Shaping a nanobody against a clostridial CheW-like protein

The starting design is a nanobody that sits against the strands, a short helix and nearby loops of a CheW-like domain-containing protein from Clostridia. All structures and outcomes here are computed, not measured, and real binding may differ.

Target: MQELLNHQYIVFQILDEKYALKILDIYEIIKLQKITTVSNTKGFLEGVINLRGKIVPIVNVHKRFGIPSYKISKSTRIVVVKPRDEMIGIIVDGVNQVVKFKDVQPSLDIVSGIEGTYFEGMGVTSEGVVNIMNIDKVLYEE

Starting nanobody: DVQLQESGGGLVQAGGSLRLSCAASGSSSGIVPDGWWRQAPGKEREFVARIFVEGLTALADSVKGRFTISIDSAENTLALQMNRLKPEDTAVYYCFARSQGDYWGQGTQVTVSS

Backbone model:
Amino acid sequence: MQELLNHQYIVFQILDEKYALKILDIYEIIKLQKITTVSNTKGFLEGVINLRGKIVPIVNVHKRFGIPSYKISKSTRIVVVKPRDEMIGIIVDGVNQVVKFKDVQPSLDIVSGIEGTYFEGMGVTSEGVVNIMNIDKVLYEE
Amino acid sequence: DVQLQESGGGLVQAGGSLRLSCAASGSSSGIVPDGWWRQAPGKEREFVARIFVEGLTALADSVKGRFTISIDSAENTLALQMNRLKPEDTAVYYCFARSQGDYWGQGTQVTVSS
């Protein structure tokens, strides 16, 4: 049995697709705040926010995945994670629910036009399949 | 220093209820507790409940349907309502806050008698 089944996940949305992160990897979920733009940065880095006195870089997951335009809405959230001991926020289109998967399957080579290497697997729920994001690869891999 | 202080623990008969509370104090900058863990004697500390935002909570399978986690944003206190308690729920319960770092309370004993 894969270790992935021993965790609960937050399911969130990017465009029309659902993705997941382990709840233990999430520090907090906040509403979108004004992001201060920084120069000479990676194209998917939107900028930084001041989170209670700490400067937190903000990544746009749409840009990271090469997804064309998206719209900010009332449901837009920043999910704050701390991979490699660094607080980083990711912009998502909405946060849906907490789930535990009945089964986990290997990632496809391509997931909705995105290379499968950005995912740890596919979680199976009663409502369908959710792609489990490998946050370390999303944030740090070229 | 951030200090998380639990209250509401105690001895209760099986089938009974308890309500735990947790507040943050000290020089913390807006740190709000958001979760509960527990540890029974001789066992590893285990996850019980966490609240991310109102309406988005996670509960361990062993307590789902019996425990409810909530937060009073006006008082910045975290609550765990524990209903239909079982002897297996006997443990030290720890309040937890994960903003900017991991902060743990000192724990409160819950003992459920048969």
């Amino acid at each position: 049995m894969q270790e992935l089944l021993n965790h609960q996940y937050i399911v969130f949305q990017i465009l029309d697709e659902k993705y997941a992160l382990k709840i233990l990897d999430i520090y907090e979920i906040i509403k979108l705040q004004k992001i201060t733009t920084v120069s000479n940065t990676k194209g998917f880095l939107e900028g930084v926010i001041n989170l209670r006195g700490k400067i937190v870089p903000i990544v746009n997951v749409h840009k990271r995945f090469g997804i064309p335009s998206y719209k900010i809405s009332k449901s837009t959230r920043i999910v704050v994670v701390k991979p490699r001991d660094e607080m980083i926020g990711i912009i998502v289109d909405g946060v849906n629910q907490v789930v535990k998967f009945k089964d986990v399957q290997p990632s496809l080579d391509i997931v909705s036009g995105i290379e499968g290497t950005y995912f740890e697997g596919m979680g199976v729920t009663s409502e369908g399949v959710v792609n489990i994001m490998n946050i370390d690869k999303v944030l740090y891999e070229e | 220093d951030v200090q998380l202080q639990e209250s509401g623990g105690g001895l209760v008969q099986a089938g009974g209820s308890l309500r735990l509370s947790c507040a943050a104090s000290g020089s913390s900058s807006g740190i709000v507790p958001d979760g509960w863990w527990r540890q029974a004697p001789g066992k590893e500390r285990e996850f019980v409940a966490r609240i991310f935002v109102e309406g988005l909570t996670a509960l361990a399978d062993s307590v789902k349907g019996r425990f409810t986690i909530s937060i009073d944003s006006a008082e910045n206190t975290l609550a765990l309502q524990m209903n239909r308690l079982k002897p297996e729920d006997t443990a030290v319960y720890y309040c937890f806050a994960r903003s900017q770092g991991d902060y743990w309370g000192q724990g409160t004993q819950v003992t459920v008698s048969s």

Numbering is sequential along each chain, with no antibody scheme. The binder's framework residues Trp37 and Phe47 rest on target Leu24 and Ile23, and its Asp61 pairs with target Lys100. In CDR2, Phe52 and Leu56 cover a hydrophobic patch around target Ile10 and Val98, while Arg50 hydrogen-bonds to the target backbone at Ile23, Ile26 and Tyr27. In CDR3, Arg98 lies against target Tyr27, and Ser99 and Gln100 reach target Arg52. Each round mutates the incumbent, the best design so far.

Round 1 makes G30N and T57P, and it seems from the prediction that this variant binds less strongly than the incumbent. In CDR1, Asn30 loses the glycine's faint contact with target Arg52, while in CDR2, Pro57 grazes target Val98 as threonine did. Elsewhere, binder Arg50 and Arg98 lose their bonds to the backbone of target Ile23 and Leu24. Proline may distort the loop, but either mutation could be responsible.

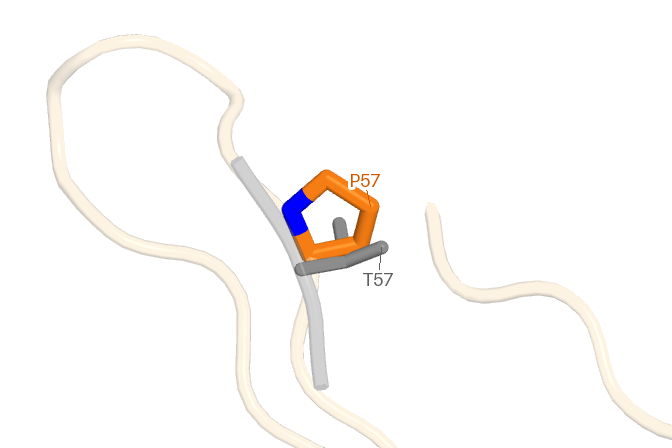
T57P, with the old side chain gray and the new one orange; target residues, blue in close-ups, are too distant to appear here. Only one of the repeated predictions is pictured each time, with dashes for its possible hydrogen bonds; the text goes by what most predictions agree on, which may be fewer bonds.

Round 2 makes R98Y and D102W in CDR3. Should they be adopted, the target is expected to be held far more weakly. Binder Arg98 bonded to the backbone of target Leu24 and lay against target Tyr27, which binder Asp102 only brushed. The variant cannot be placed reliably, so blaming the lost arginine is an inference from the old contacts.

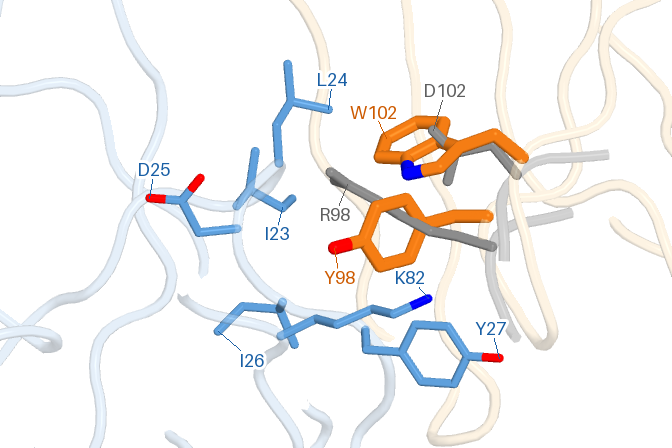
R98Y and D102W with target Ile23 through Tyr27 and Lys82.

Round 3 brings S29R and L56I. Think of the pair as neutral for predicted binding. Binder position 29 in CDR1 stays at the fringe of target Arg52. In CDR2, Ile56 keeps target Ile10 and Gln97 but loses Val98, a modest change that fits a swap between similar hydrophobic side chains. The incumbent stays.

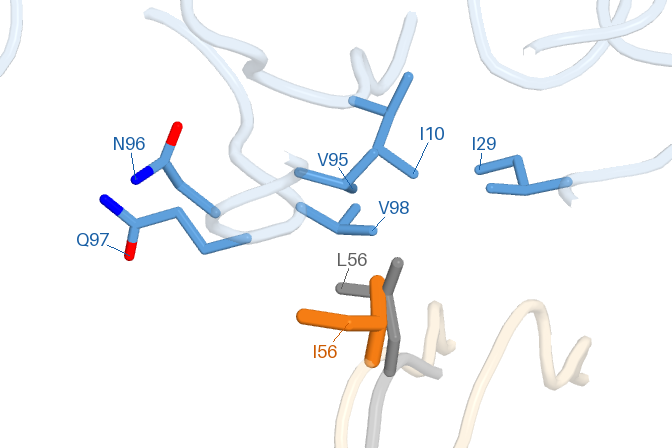
L56I with target Ile10, Gln97 and Val98.

Round 4 makes L59I and S99R, and the modelled variant seems to bind less strongly. Binder Ser99 hydrogen-bonded to target Arg52, whereas Arg99 puts a second positive charge beside it, probably causing repulsion. Binder position 59 also loses its backbone hydrogen bond to target Gln8, so both mutations may carry a cost.

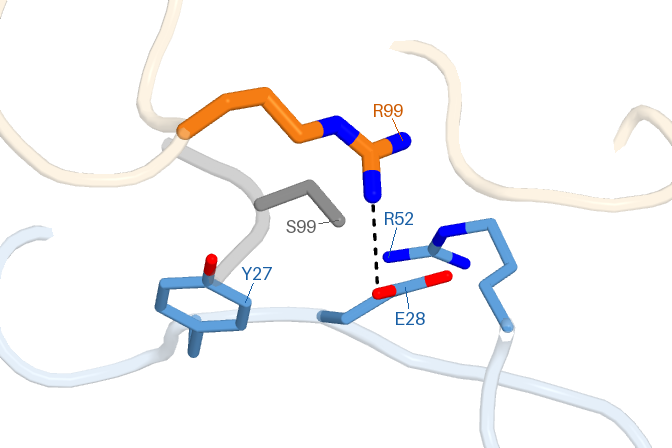
S99R with target Tyr27, Glu28 and Arg52.

Round 5 makes D34N and S99I. With these adopted, the target is predicted to be held more tightly. Binder Ile99 trades the bond to target Arg52 for packing against target Glu28, and binder Gln100 gains contact with target Lys54 and a backbone hydrogen bond to target Lys82. In CDR1, Asn34 removes a charge and still only skims target Tyr27. CDR3 may be better seated, though neither mutation is tested alone. Both pass into the new incumbent.

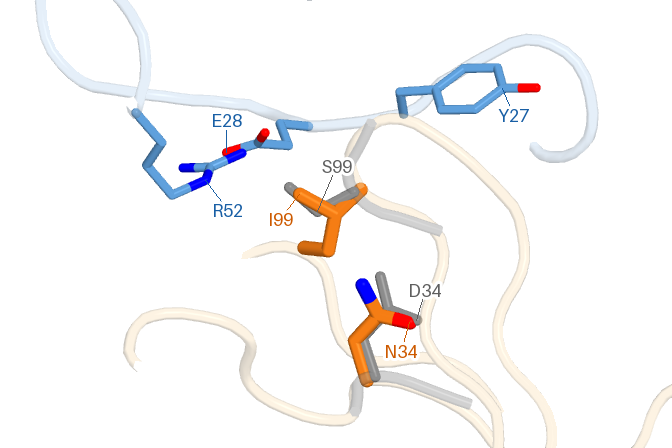
S99I and D34N with target Tyr27, Glu28 and Arg52.

Round 6 brings G30R and A58P. Think of them as a downgrade to computed binding. Binder Arg30 finds no lasting partner, while Pro58 in CDR2 adds target Ile23 to the alanine's contact with target Val98. The contacts do not explain the decline, although removing glycine and adding proline both restrict the shapes a backbone can take.

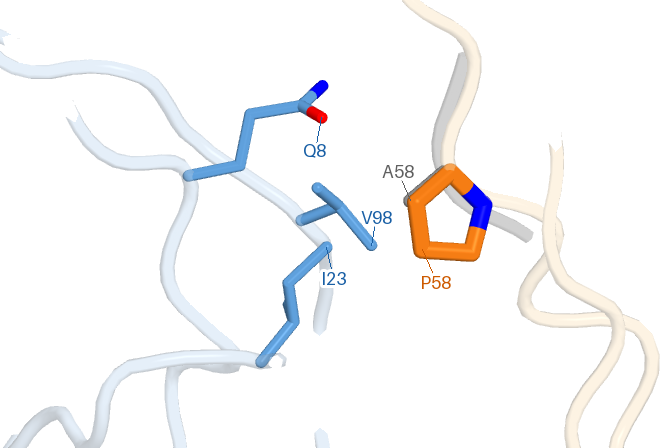
A58P with target Gln8, Ile23 and Val98.

Round 7 makes R50M and Q100L, and the prediction suggests weaker binding than the incumbent's. Methionine cannot supply the hydrogen bonds that binder Arg50 donated to the target backbone, and it only grazes target Ile23 and Ile26. Binder Leu100 rests against target Leu51 and Lys54 but loses the bonds to target Leu51 and Lys82. Replacing polar anchors with nonpolar groups is the likely cost.

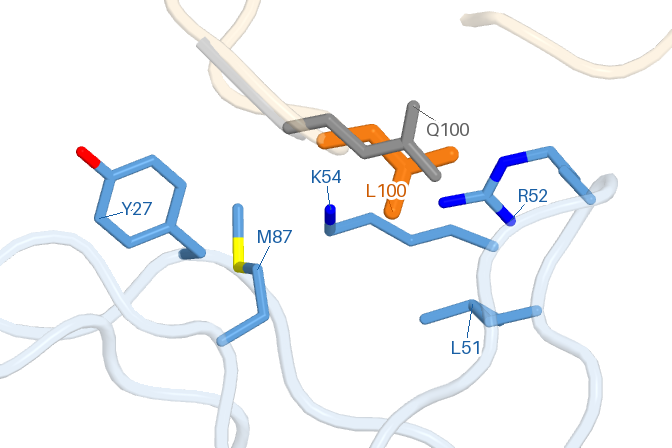
Q100L with target Leu51, Arg52, Lys54 and Met87.

Round 8 makes L56S and I99L. Should they be kept, a weaker hold on the target is expected. Small, polar Ser56 gives up the leucine's packing against target Ile10, Gln97 and Val98, and binder Leu99 leaves target Glu28. The nanobody shifts, its Phe52 moving from target Ile10 and Ile23 toward Glu28. Lost packing at either mutated site could account for the result.

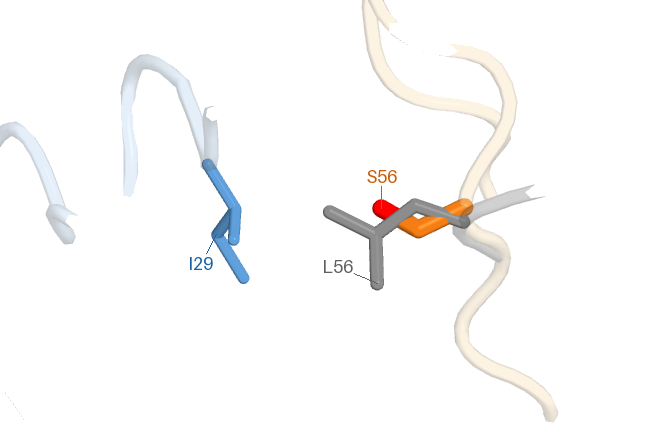
L56S with target Ile29, the old binder overlaid on the new pose.

Round 9 brings A58F and Q100D. Think of these as an upgrade to predicted binding. Where binder Ala58 reached only target Val98, Phe58 spreads across target Ile10, Ile29, Val95, Gln97 and Val98. Binder Asp100 keeps the backbone bond to target Lys82 but sheds the glutamine's other contacts, so filling the hydrophobic patch is the more plausible source of the gain.

The nanobody also shifts, its Phe47 gaining a backbone bond to target Gln8 and its Phe52 moving onto target Glu28. Round 8 shows similar changes, so the shift alone is probably not enough. Both mutations carry forward.

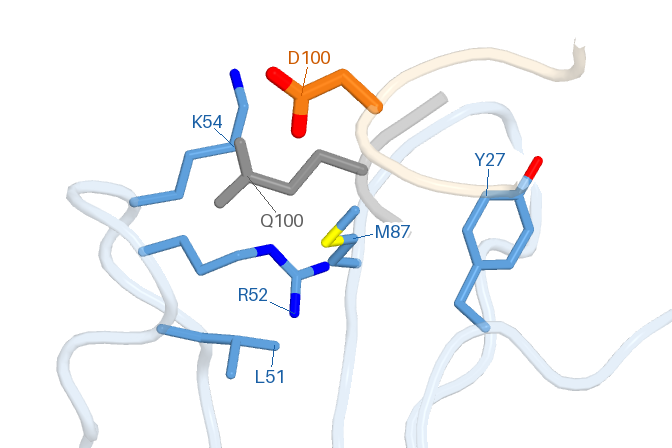
Q100D with target Leu51, Arg52, Lys54 and Met87.

Round 10 makes F58L and G101R, and it seems the modelled variant binds more strongly than the incumbent. Binder Leu58 retains target Ile10, Val95 and Val98 while releasing Ile29 and Gln97. Arg101 in CDR3 has no settled contact with the target. Leucine may fit the patch more comfortably than a rigid ring, or arginine may act indirectly, but the contacts leave this open. Both join the incumbent.

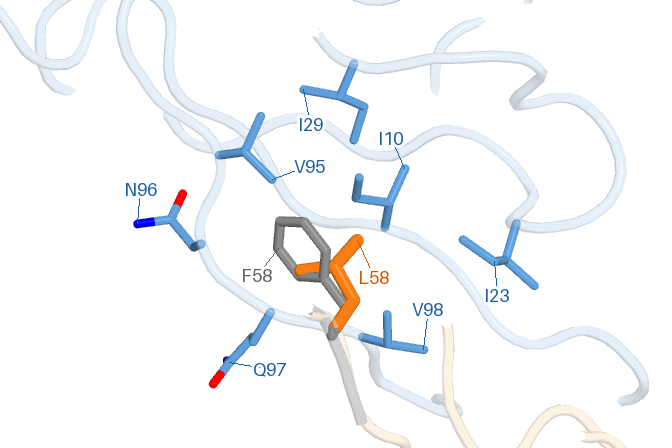
F58L with target Ile10, Ile29, Val95, Gln97 and Val98.

Round 11 makes L56F and L59N. Should they be adopted, the target is predicted to be held about equally tightly. Binder Leu56 now rests on target Ile29, and Phe56 adds target Val95. Binder position 59 merely brushes target Val98 before and after. Extra hydrophobic bulk appears to be tolerated without clear benefit, and the incumbent stays.

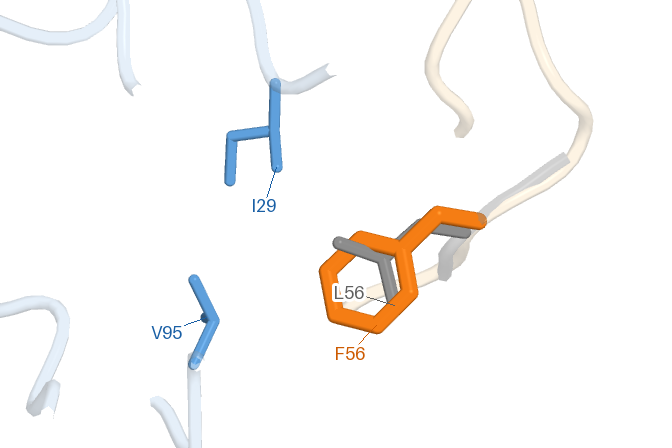
L56F with target Ile29 and Val95.

Round 12 brings L58N and L59W. Think of them as a large downgrade to expected binding. Binder Asn58 leaves target Ile10, Val95 and Val98, instead bonding to Gln8 and touching Ile23, while binder Trp59 hardly reaches target Gln8. The nanobody moves, and its Trp37 and Phe47 come away from target Leu24 and Ile23. A polar amide is probably a poor substitute for leucine on this nonpolar patch, though the bulky tryptophan may contribute.

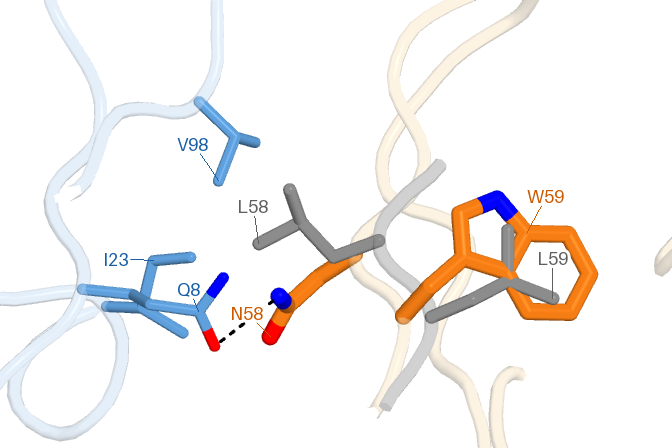
L58N and L59W with target Gln8, Ile23 and Val98, the old binder overlaid on the new pose.

Round 13 makes F52W and L56V, and the computed variant seems to bind far less strongly. Binder Trp52 keeps target Glu28 and Ile29 but loses Ile26, while binder Val56 touches target Ile29 and Lys31. Their CDR2 neighbours Val53 and Glu54 lose packing against target Glu28 and Ile30, and binder Asp100 loses its bond to target Lys82. The larger ring may unseat the loop despite new contacts near target Gln97, but the valine cannot be excluded.

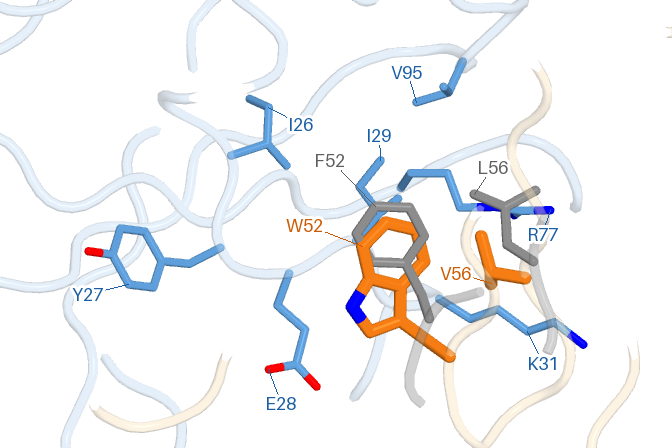
F52W and L56V with target Ile26 through Ile29 and Lys31.

Round 14 makes F52K and R98Y. Were they adopted, the predicted hold would be far weaker. Lysine brings a charge to where binder Phe52 covered target Ile26, Glu28 and Ile29. Tyrosine is unlikely to reproduce the bonds from binder Arg98 to the backbone of target Leu24 and Ile26. No dependable arrangement emerges for the variant, so its contacts are unknown.

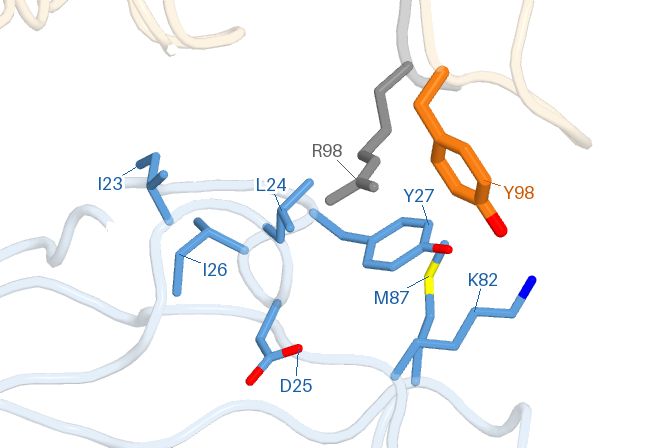
R98Y with target Ile23 through Tyr27, the variant overlaid on the earlier design's pose.

Round 15 brings L56F and R98G. Think of this as a large downgrade to modelled binding. Lacking a side chain, binder Gly98 loses the bonds to the target backbone and the packing against target Tyr27. Binder Phe56 only skims target Ile29 and Arg77. Since L56F is tolerated in round 11, the missing arginine is the likelier cause.

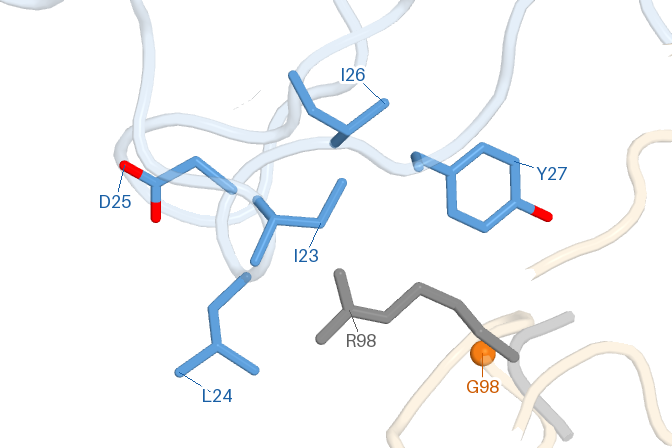
R98G with target Ile23 through Tyr27.

Round 16 makes E54R and L59V, and it seems from the prediction that the variant binds less strongly. Binder Glu54 lay against target Ile30 and Lys31 and bonded to the latter's backbone, whereas Arg54 holds no stable contact, perhaps because the lysine repels it. Binder position 59 remains at the edge of target Val98.

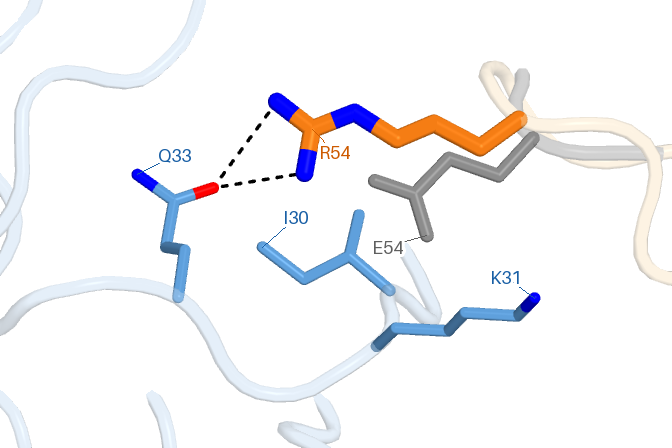
E54R with target Ile30, Lys31 and Gln33.

The best design is the incumbent from round 10, carrying D34N, A58L, S99I, Q100D and G101R. It is predicted to bind far better than the start, with a confidently modelled interface.

Final nanobody: DVQLQESGGGLVQAGGSLRLSCAASGSSSGIVPNGWWRQAPGKEREFVARIFVEGLTLLADSVKGRFTISIDSAENTLALQMNRLKPEDTAVYYCFARIDRDYWGQGTQVTVSS

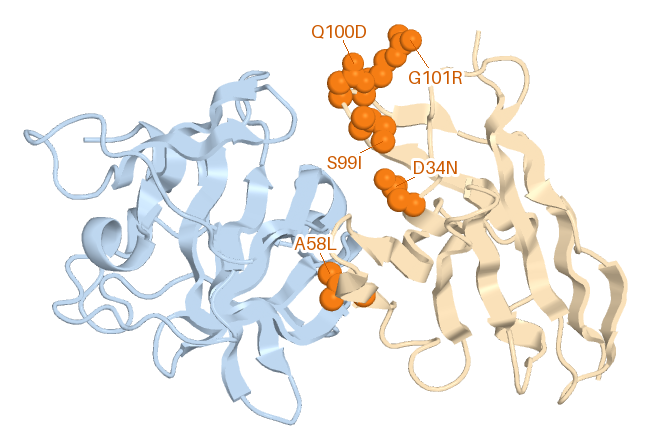
The final complex, with the target pale blue, the binder pale orange and side chains that differ from the start as orange spheres.

Against this target, the predictions favor arginines at binder positions 50 and 98, donating hydrogen bonds to the exposed target backbone at Leu24, Ile26 and Tyr27. Around them they favor hydrophobic cover: binder Trp37 and Phe47 on the target helix, Phe52 against target Ile26 and Ile29, a leucine-sized or larger nonpolar residue at binder position 56, and Leu58 on target Ile10, Val95 and Val98. At the edges, they favor binder Glu54 beside target Lys31 and a CDR3 with Ile99 whose backbone at position 100 reaches target Lys82.

Because the mutations come in pairs, the cautions are inferences. The predictions argue against removing either anchoring arginine, placing polar residues at binder positions 56 or 58, and enlarging or charging position 52. They also discourage positive charge at binder positions 54 or 99, and prolines at 57 or 58 combined with the loss of Gly30.